This exercise concerns a DUF3891 domain-containing protein from Hymenobacter and a nanobody built to bind it. The site on the target poses a mixed chemical problem. Exposed aromatic and aliphatic side chains offer greasy surface that a binder can cover, but they sit among charged and polar residues that lose their contacts with water when a binder settles over them. A good binder must match both kinds of surface at once. No laboratory measurements enter this account: the structures and the effects on binding alike are computed predictions.

Target sequence: MIVRATPSSFICIAQHEHAQVSGQLAEHWQLPYFEGVARRPEVLLAIQEHDRAWIPLDAEPLWNEQAQAPHSFLDYPPAARLQHYQQGITEVEQQAPYAGLLCSLHYTSFPELAKHPLGLQFLAIEAERQQRLKQELQLTDAAQTATLEFHKRLLRFADNLSLYLCLNEPGTSKAQEHPWYQAGIPFSDYFSFTHQQLVQVEWPTRHQMHIHPSPFADAFAVSLRYQELPKARLAAVGLGQCFAEAPVEELEVWVHSGQA

Starting nanobody sequence: QVQLVESGGGSVQAGGSLRLSCAASGSTAGIFAVAWFRQAPGKGREGVAVIQLFPTYADAVKGRFTISQDNAKNTLYLQMNSLKPEDTAMYYCAASNGMPLFIDPLDPEGYDYWGQGTQVTVSS

The predicted pose of the binder on its target:
């Protein structure tokens, strides 16, 4: 669950809805900038499904007593989280082995995993999956390894750009946006279209976002589904009932290439 | 690559207030959590407050301390009110590189960058 607080409510975005936005963004990646285009359907599948592991967790959100908020994807209990990651990766692999491999590479990329016994166990299990899938898909030479890295980086970029939309108040100023993105989209300088500069994002109005440098050609819309949990209602009926009764709302955002 | 420098420490009588500052310089790309820790003489470092998505506080400081961040100045603050002698410690600013997967976000082992510390002394 992605959780953002307002003075009167929590804005809750299911991880799977965020993954759908990631997929919508990645669908507009220009083909001249898309390495390994023969794998494009599997790459897009990996991106749109990369957080499906969260579907059962986000259906029944947990209260974080320390933060006085719903548990977010950052502070969710790690044992349950990592167990569901393994199952979610398996489900994507069953749809397409290459997509499952990308999701596994994505979830094993967090440096903190190596700092905890549960993280080390997860890394070992997923290393075995990755080795098996690389053999089955015959991904053994340097060119295929470079293409796989590009697709992993594309997933990471789409994930981060979607998180920018989820973690900021719509129409946020550059000075007030979440600190994670104030220097630009993390790791985006990998792509050739950036000339080793971080991709910058501005969100000048509720419905209009600008990205520069951009891998996209024409302006397009993405749709973000969310639930608003009023703090007063949450206090009256608890998290479970407040979440179950909250209507799903939708935010449309137009993505423009170039400075605002 | 990020450098953290604390300031604002000093001596105050019980019931007083202090505001700590932590200036960040260098590349902040990939920093996902920022926090205040403290270490009393002869004790280990303990978490005081952290920002990821929301402020989180140790029970001992909840309601008295406020963590905040000025994004435009790359500065983390700790407003300390109603100070007690047991708040006497060296206070450290810390930052985590990458996404934390900790059960406890106040665990010092989850943090990669540390400041030199600033001393807070609360007299009775």
């Amino acid at each position: 669950m992605i959780v953002r607080a307002t003075p009167s409510s929590f804005i809750c975005i299911a991880q799977h809805e965020h993954a759908q936005v990631s997929g919508q963004l990645a669908e507009h990646w220009q083909l001249p900038y898309f390495e390994g285009v023969a794998r494009r359907p599997e790459v897009l599948l990996a991106i749109q499904e990369h957080d499906r592991a969260w579907i059962p967790l986000d259906a029944e959100p947990l209260w974080n007593e320390q933060a006085q908020a719903p548990h977010s994807f950052l502070d969710y209990p790690p044992a349950a989280r990592l167990q569901h990651y393994q199952q979610g990766i398996t489900e994507v692999e069953q749809q397409a082995p290459y997509a499952g491999l990308l999701c596994s590479l994505h979830y094993t990329s967090f440096p903190e995993l190596a700092k905890h016994p549960l993280g080390l166990q997860f890394l070992a299990i997923e290393a075995e999956r990755q080795q098996r899938l690389k053999q089955e898909l015959q991904l053994t030479d340097a060119a295929q390894t470079a293409t796989l890295e590009f697709h992993k980086r594309l997933l990471r970029f789409a994930d981060n750009l979607s998180l920018y939309l989820c973690l900021n108040e719509p129409g946020t100023s550059k000075a007030q946006e979440h600190p994670w993105y104030q220097a630009g989209i993390p790791f985006s300088d990998y792509f050739s279209f950036t000339h080793q500069q971080l991709v910058q994002v501005e969100w000048p109005t509720r419905h209009q976002m600008h990205i520069h440098p951009s891998p996209f050609a024409d302006a397009f819309a993405v749709s973000l589904r969310y639930q608003e949990l009023p703090k007063a209602r949450l206090a009256a009926v608890g998290l479970g009932q407040c979440f179950a009764e909250a209507p799903v709302e939708e935010l449309e955002v137009w993505v423009h290439s170039g400075q605002a | 690559q990020v450098q953290l420098v604390e300031s604002g420490g000093g001596s105050v009588q019980a019931g007083g207030s202090l505001r700590l500052s932590c200036a960040a310089s260098g590349s902040t790309a990939g920093i996902f959590a920022v926090a205040w820790f403290r270490q009393a003489p002869g004790k280990g470092r303990e978490g005081v407050a952290v920002i990821q998505l929301f402020p989180t506080y140790a029970d001992a400081v909840k309601g008295r301390f406020t963590i905040s961040q000025d994004n435009a100045k790359n500065t983390l603050y700790l407003q300390m009110n109603s100070l007690k002698p047991e708040d006497t410690a060296m206070y450290y600013c810390a930052a985590s590189n990458g996404m934390p997967l900790f059960i406890d976000p106040l665990d010092p082992e989850g943090y990669d960058y540390w400041g030199q510390g600033t001393q807070v002394t609360v007299s009775s």

Residues are numbered sequentially along each chain, not by an antibody numbering scheme. In the starting model, the nanobody's CDR1 reaches the target's Trp180 through Phe32. CDR2 lays Leu53 on the target's Leu74 and Leu167, and Phe54 on a patch formed by Val3, Arg4, Ala5, Phe10 and Ala69. CDR3 places Met99 against Phe73, Leu74 and Phe110, while its Asp112 forms a salt bridge with Lys115. Each round below tests one or two mutations on the running best, which at first is this starting design.

## Round 1: F32S

Phe32 lies in CDR1, where its ring packs against the target's Trp180 and its backbone hydrogen-bonds to the same residue. The mutation puts a small, polar serine there.

F32S is expected to reduce affinity, so the running best keeps Phe32. The model does not place Ser32 reliably, so its new contacts cannot be read. A likely reason is that serine is too small and polar to replace the aromatic surface that phenylalanine offers to tryptophan.

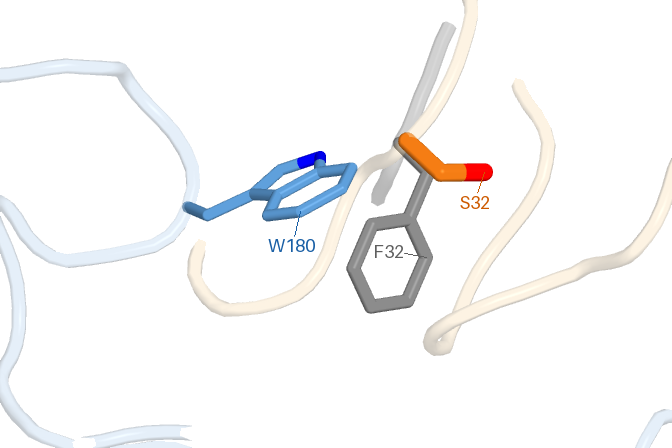
F32S beside the target's Trp180, with the old side chain in gray, the new one in orange and the target's residues in blue. Here and below, any dashes link polar atoms that lie close in one sampled model; the description keeps to bonds found in a majority of the models.

## Round 2: I31F

Next door in CDR1, Ile31 makes only marginal contact with the target's Trp180. The mutation exchanges this aliphatic side chain for a larger aromatic one.

Little change in affinity is expected from I31F, and the running best stays as it is. Phe31 has no dependable position in the model. Since Ile31 contributes little contact to begin with, there may be little here to lose.

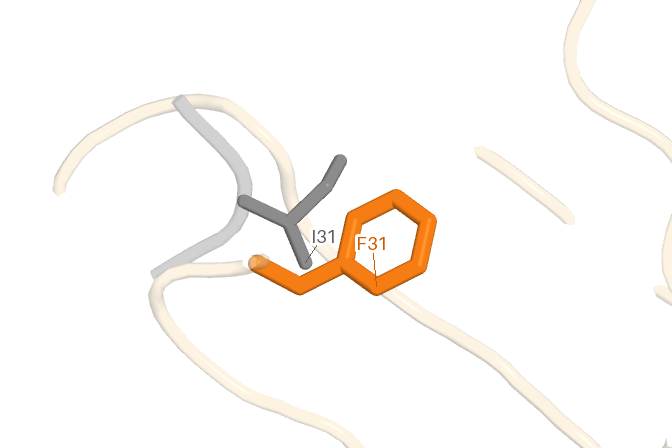
I31F in CDR1, with no target residue close enough to be drawn.

## Round 3: L53V

Leu53 sits in CDR2 and packs on the target's Leu74 and Leu167. Valine keeps the aliphatic character but is smaller.

This mutation is expected to enhance affinity, and Val53 joins the running best. Val53 now packs on Ser72 and Leu74, giving up Leu167. Elsewhere, the backbone of Ile31 hydrogen-bonds to Trp180, the side chain of Asn71 bonds to the backbone of Gln176, and the backbones of the binder's Ala72 and the target's Ala175 pair. Perhaps the smaller side chain lets the nanobody settle closer, with the added hydrogen bonds outweighing the lost contact.

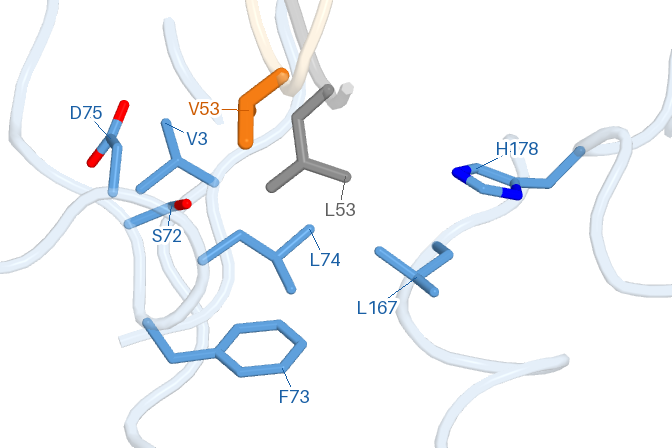
L53V near the target's Leu74, Leu167, Ser72 and His178, with Val3, Phe73 and Asp75 also drawn.

## Round 4: Q52R and F54L

Both mutations fall in CDR2. The side chain of Gln52 hydrogen-bonds to the backbone of the target's Leu74, and Phe54 packs on Val3, Arg4, Ala5, Phe10 and Ala69. Arginine brings a longer, positively charged side chain to position 52, and leucine a smaller, non-aromatic one to position 54.

Together they are expected to reduce affinity, and neither is kept. Neither new side chain is placed with confidence, so the model does not show which contacts survive. The pair may disturb a well-filled patch, but this round cannot assign the loss to either mutation.

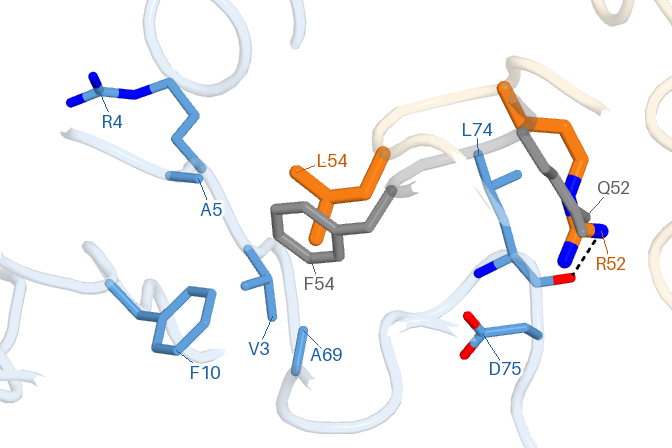
Q52R and F54L, with the target's Val3, Arg4, Ala5, Phe10, Ala69, Leu74 and Asp75.

## Round 5: Q52R and T56Y

Q52R returns, now with a different CDR2 partner. Gln52 still bonds to the backbone of Leu74, while Thr56 packs on the target's Gln66. T56Y replaces a small side chain with a bulky aromatic one.

The pair is expected to reduce affinity by a large margin, and the running best retains Gln52 and Thr56. Again, neither new residue has a trustworthy position. Tyrosine may simply be too large for the space beside Gln66, though the two effects remain tangled.

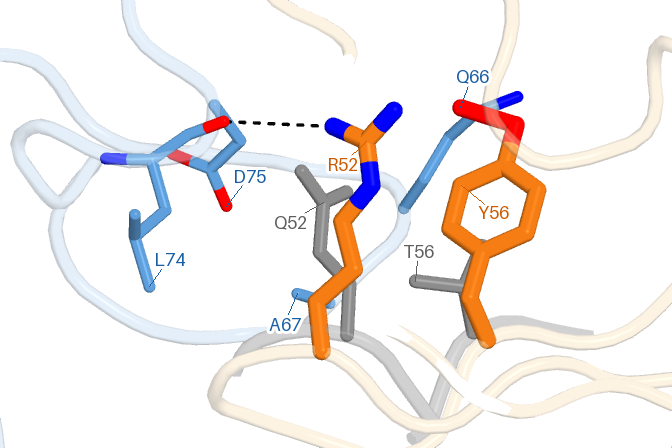
Q52R and T56Y, with the target's Gln66, Ala67, Leu74 and Asp75.

## Round 6: F32Y and P100L

Position 32 is tested again, this time with tyrosine, while P100L changes CDR3. Phe32 packs on the target's Trp180; Pro100 has no steady contact with the target.

An expected gain in affinity carries both mutations into the running best. Tyr32 keeps the packing on Trp180, and its backbone hydrogen-bonds to that residue. The backbones of Leu100 and Leu101 both bond to Glu112, Leu101 packs on Phe110, and Met99 reaches Trp180. Some contacts from Val53 and Phe54 are lost. Replacing rigid proline may help CDR3 settle against the target, but the two contributions cannot be separated.

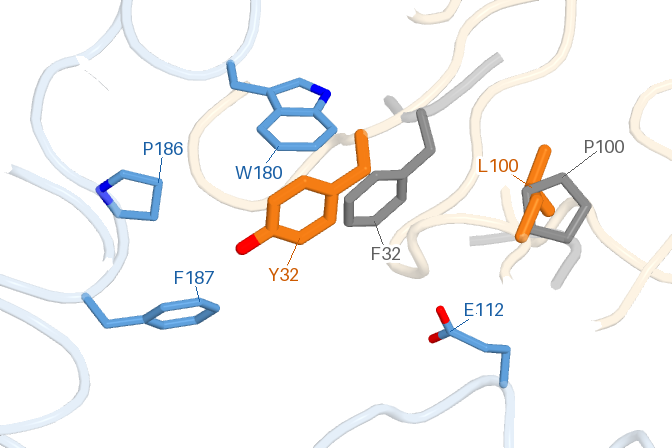
F32Y and P100L, with the target's Glu112, Trp180, Pro186 and Phe187.

## Round 7: N97F and F102Y

Both mutations are in CDR3. Asn97 only grazes the target's Pro111, whereas Phe102 covers Pro78, Arg81, Leu82, Glu112, Leu113 and His116. F102Y adds a hydroxyl group to that ring; N97F swaps a polar side chain for an aromatic one.

Affinity is expected to stay about the same, so neither mutation is adopted. Phe97 finds no steady contact. Tyr102 holds on to Arg81, Leu82, Glu112 and Leu113 and adds Phe110, but loses Pro78 and His116. The salt bridge between the binder's Asp112 and Lys115 also disappears. Retaining an aromatic ring at 102 may preserve much of the packing.

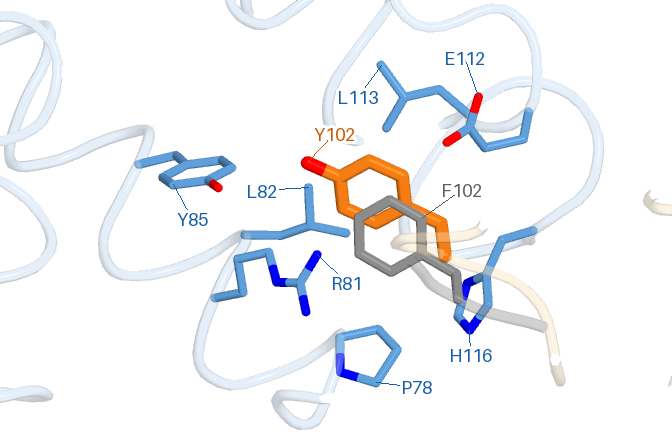
F102Y, with the target's Pro78, Arg81, Leu82, Tyr85, Glu112, Leu113 and His116.

## Round 8: T28I

Thr28, in CDR1, lies at the margin of the interface and scarcely meets the target's Ala183. Isoleucine offers a larger, wholly nonpolar side chain.

T28I is expected to make little difference to affinity, and Thr28 remains. Ile28 does pack on Ala183, but alanine is small and presents little surface, which may be why the contact counts for little.

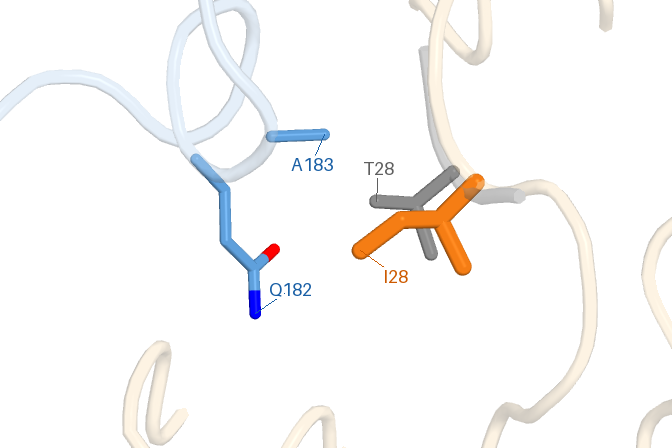
T28I near the target's Gln182 and Ala183.

## Round 9: Y32N and F102Y

Here Y32N removes the ring that packs on the target's Trp180, while F102Y returns at the CDR3 position that covers Pro78, Arg81, Leu82, Glu112, Leu113 and His116.

The combination is expected to reduce affinity severely, leaving Tyr32 and Phe102 in the running best. Neither replacement is confidently placed. Losing the aromatic surface at 32 is a plausible cause, since asparagine is small and polar, but this pair alone does not prove it.

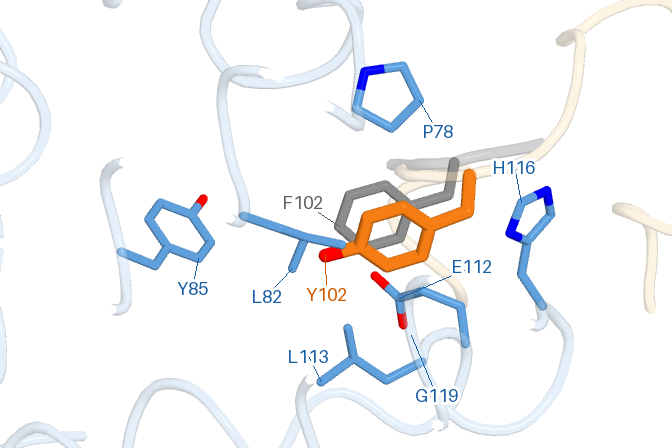
F102Y, with the target's Pro78, Leu82, Tyr85, Glu112, Leu113, His116 and Gly119.

## Round 10: M99R and L100S

Met99 packs on the target's Leu74, Phe110 and Trp180, and its backbone bonds to Glu112, as does that of Leu100. The mutations make these neighboring CDR3 positions more polar, one with a positive charge.

Reduced affinity is expected, and the running best is unchanged. Arg99 gains a salt bridge with Asp159, and Ser100 a hydrogen bond to Arg81. Yet Arg99 no longer packs on Leu74, and Leu101 loses its packing on Leu74, Arg81 and Phe110. The new polar contacts probably do not repay the lost nonpolar ones.

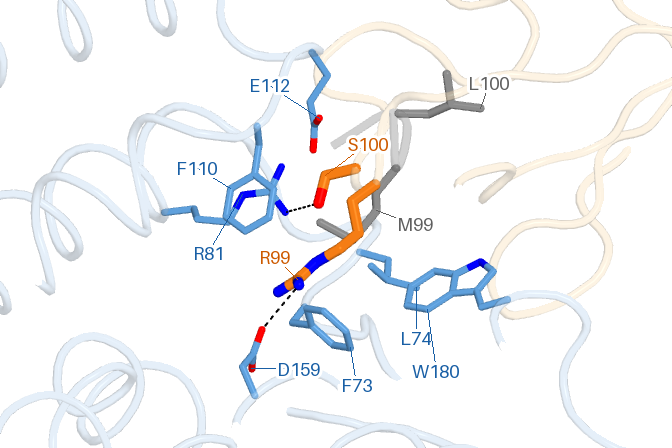
M99R and L100S, with the target's Phe73, Leu74, Arg81, Phe110, Glu112, Asp159 and Trp180.

## Round 11: Q52R and G98Y

Q52R appears with a new partner, G98Y in CDR3. In the present running best, Gln52 only skirts the target's Leu74 and His178, and Gly98, with no side chain to offer, brushes Pro111 and Glu112.

Together these mutations are expected to enhance affinity, and both are carried forward. The side chain of Arg52 hydrogen-bonds to the backbone of Leu74 and packs on that residue. Tyr98 packs on Pro111, Glu112 and Lys115. The salt bridge from the binder's Asp112 to Lys115 is lost, as are two contacts of Met99. The added surface may outweigh these losses, though the round does not say which mutation matters more.

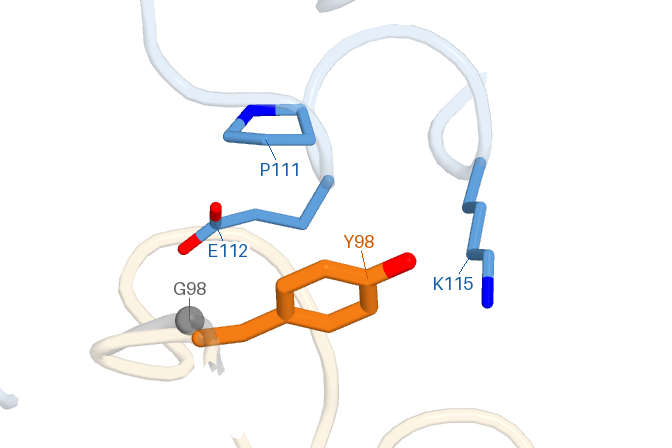
G98Y, with the target's Pro111, Glu112 and Lys115.

## Round 12: M99R

M99R is now tried alone. Met99 packs on the target's Leu74 and Trp180, joining two nonpolar surfaces.

Even by itself, this mutation is expected to reduce affinity, so Met99 stays. Arg99 forms a salt bridge with Asp159 and a hydrogen bond to Asn160 while still packing on Trp180, but it gives up Leu74. The likely lesson is that a charged side chain pays a cost for leaving water, which its new partners may not recover.

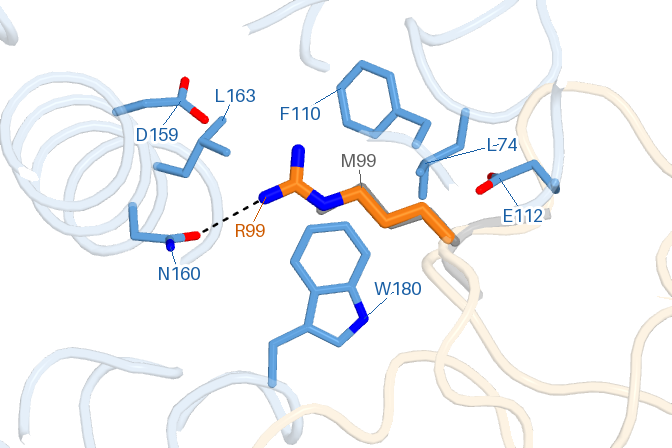
M99R, with the target's Leu74, Phe110, Glu112, Asp159, Asn160, Leu163 and Trp180.

## Round 13: V53L

This mutation restores the starting residue at CDR2 position 53, but in a changed background. Val53 packs on the target's Leu74.

Affinity is expected to be about the same, and the running best keeps Val53. Leu53 packs on Leu74, Leu167 and His178, and the backbone of Arg52 gains a hydrogen bond to His178. Against that, Phe54 loses Phe10 and Leu101 loses Arg81. These gains and losses may roughly cancel.

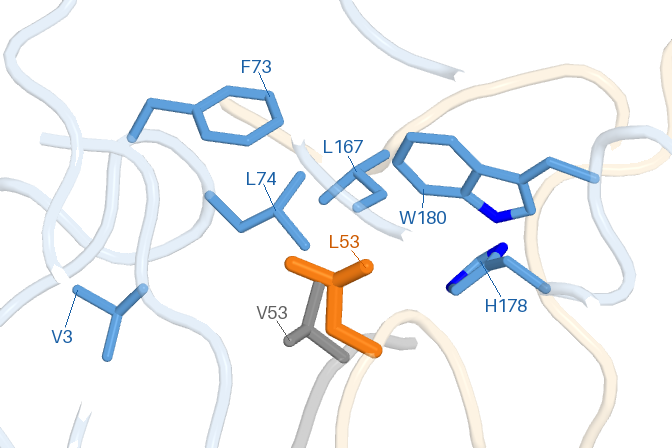
V53L, with the target's Val3, Phe73, Leu74, Leu167, His178 and Trp180.

## Round 14: I103V

Ile103, in CDR3, packs on the target's Glu112 and Lys115. Valine is a slightly smaller aliphatic residue.

No appreciable change in affinity is expected, and Ile103 remains. Val103 still packs on Lys115 but no longer on Glu112. The similar size and polarity of the two side chains may explain the small effect.

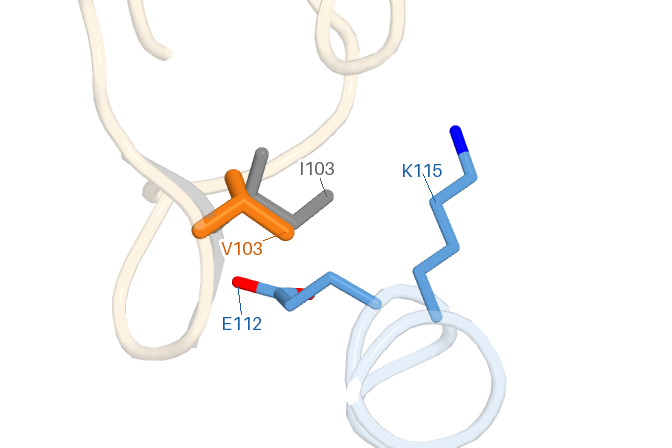
I103V, with the target's Glu112 and Lys115.

## Round 15: F54L

F54L returns without a companion mutation, now that Arg52 is already in place. Phe54 packs on the target's Val3, Ala5, Phe10 and Ala69.

This time F54L is expected to enhance affinity, and Leu54 enters the running best. Leu54 packs on Val3, Arg4 and Ala5, losing Phe10 and Ala69. Val53 gains Leu167 and Trp180, and the backbone of Arg52 bonds to His178. The smaller side chain may let its neighbors sit better, but contacts are also lost elsewhere, and the contacts alone do not fully explain the gain.

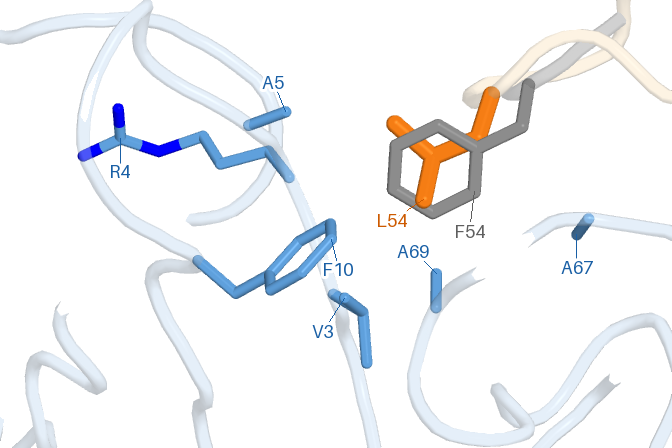
F54L, with the target's Val3, Arg4, Ala5, Phe10, Ala67 and Ala69.

## The overall best

The overall best is the design from Round 15, carrying F32Y, Q52R, L53V, F54L, G98Y and P100L. Its affinity is predicted to be far better than that of the starting design, and its modelled interface is confident.

Final nanobody sequence: QVQLVESGGGSVQAGGSLRLSCAASGSTAGIYAVAWFRQAPGKGREGVAVIRVLPTYADAVKGRFTISQDNAKNTLYLQMNSLKPEDTAMYYCAASNYMLLFIDPLDPEGYDYWGQGTQVTVSS

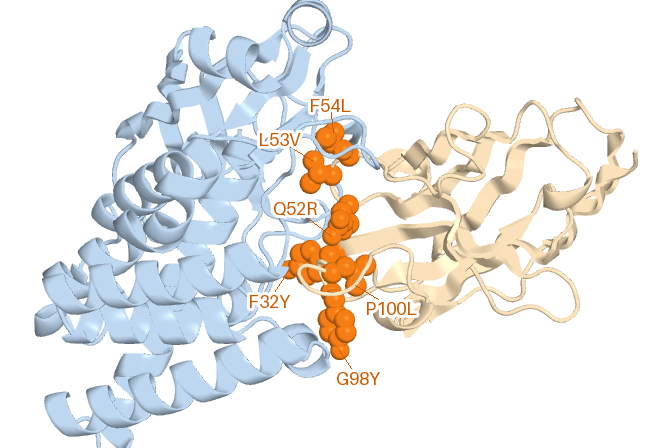
The whole final complex, with the target in pale blue, the binder in pale orange and the side chains that differ from the start as orange spheres.

## What this target wants from a binder

The predictions favor an aromatic residue at binder position 32, facing the target's Trp180. Phenylalanine and tyrosine both serve there; serine is predicted to be worse, and asparagine fares badly in a pair that leaves its own share uncertain. At 99, they favor nonpolar methionine against Leu74 and Trp180, since arginine is predicted to cost affinity both alone and alongside L100S.

In CDR2, position 53 suits a modest aliphatic side chain: valine gains over leucine at first, but the two are nearly equal later. Leucine at 54 is favored only in the later background, and arginine at 52 succeeds only beside G98Y, so both depend on their surroundings. Threonine at 56 is the safer choice near Gln66, although tyrosine was tested only with Q52R.

In CDR3, tyrosine at 98 and leucine at 100 belong to favorable pairs, so their separate worth is unproven. An aromatic ring at 102 covers Arg81, Leu82, Glu112 and Leu113, while isoleucine or valine fits at 103. Positions 28 and 31 appear to offer little leverage. Above all, the predictions advise against trading nonpolar contact at the center of this site for a new charge, even when that charge finds a partner.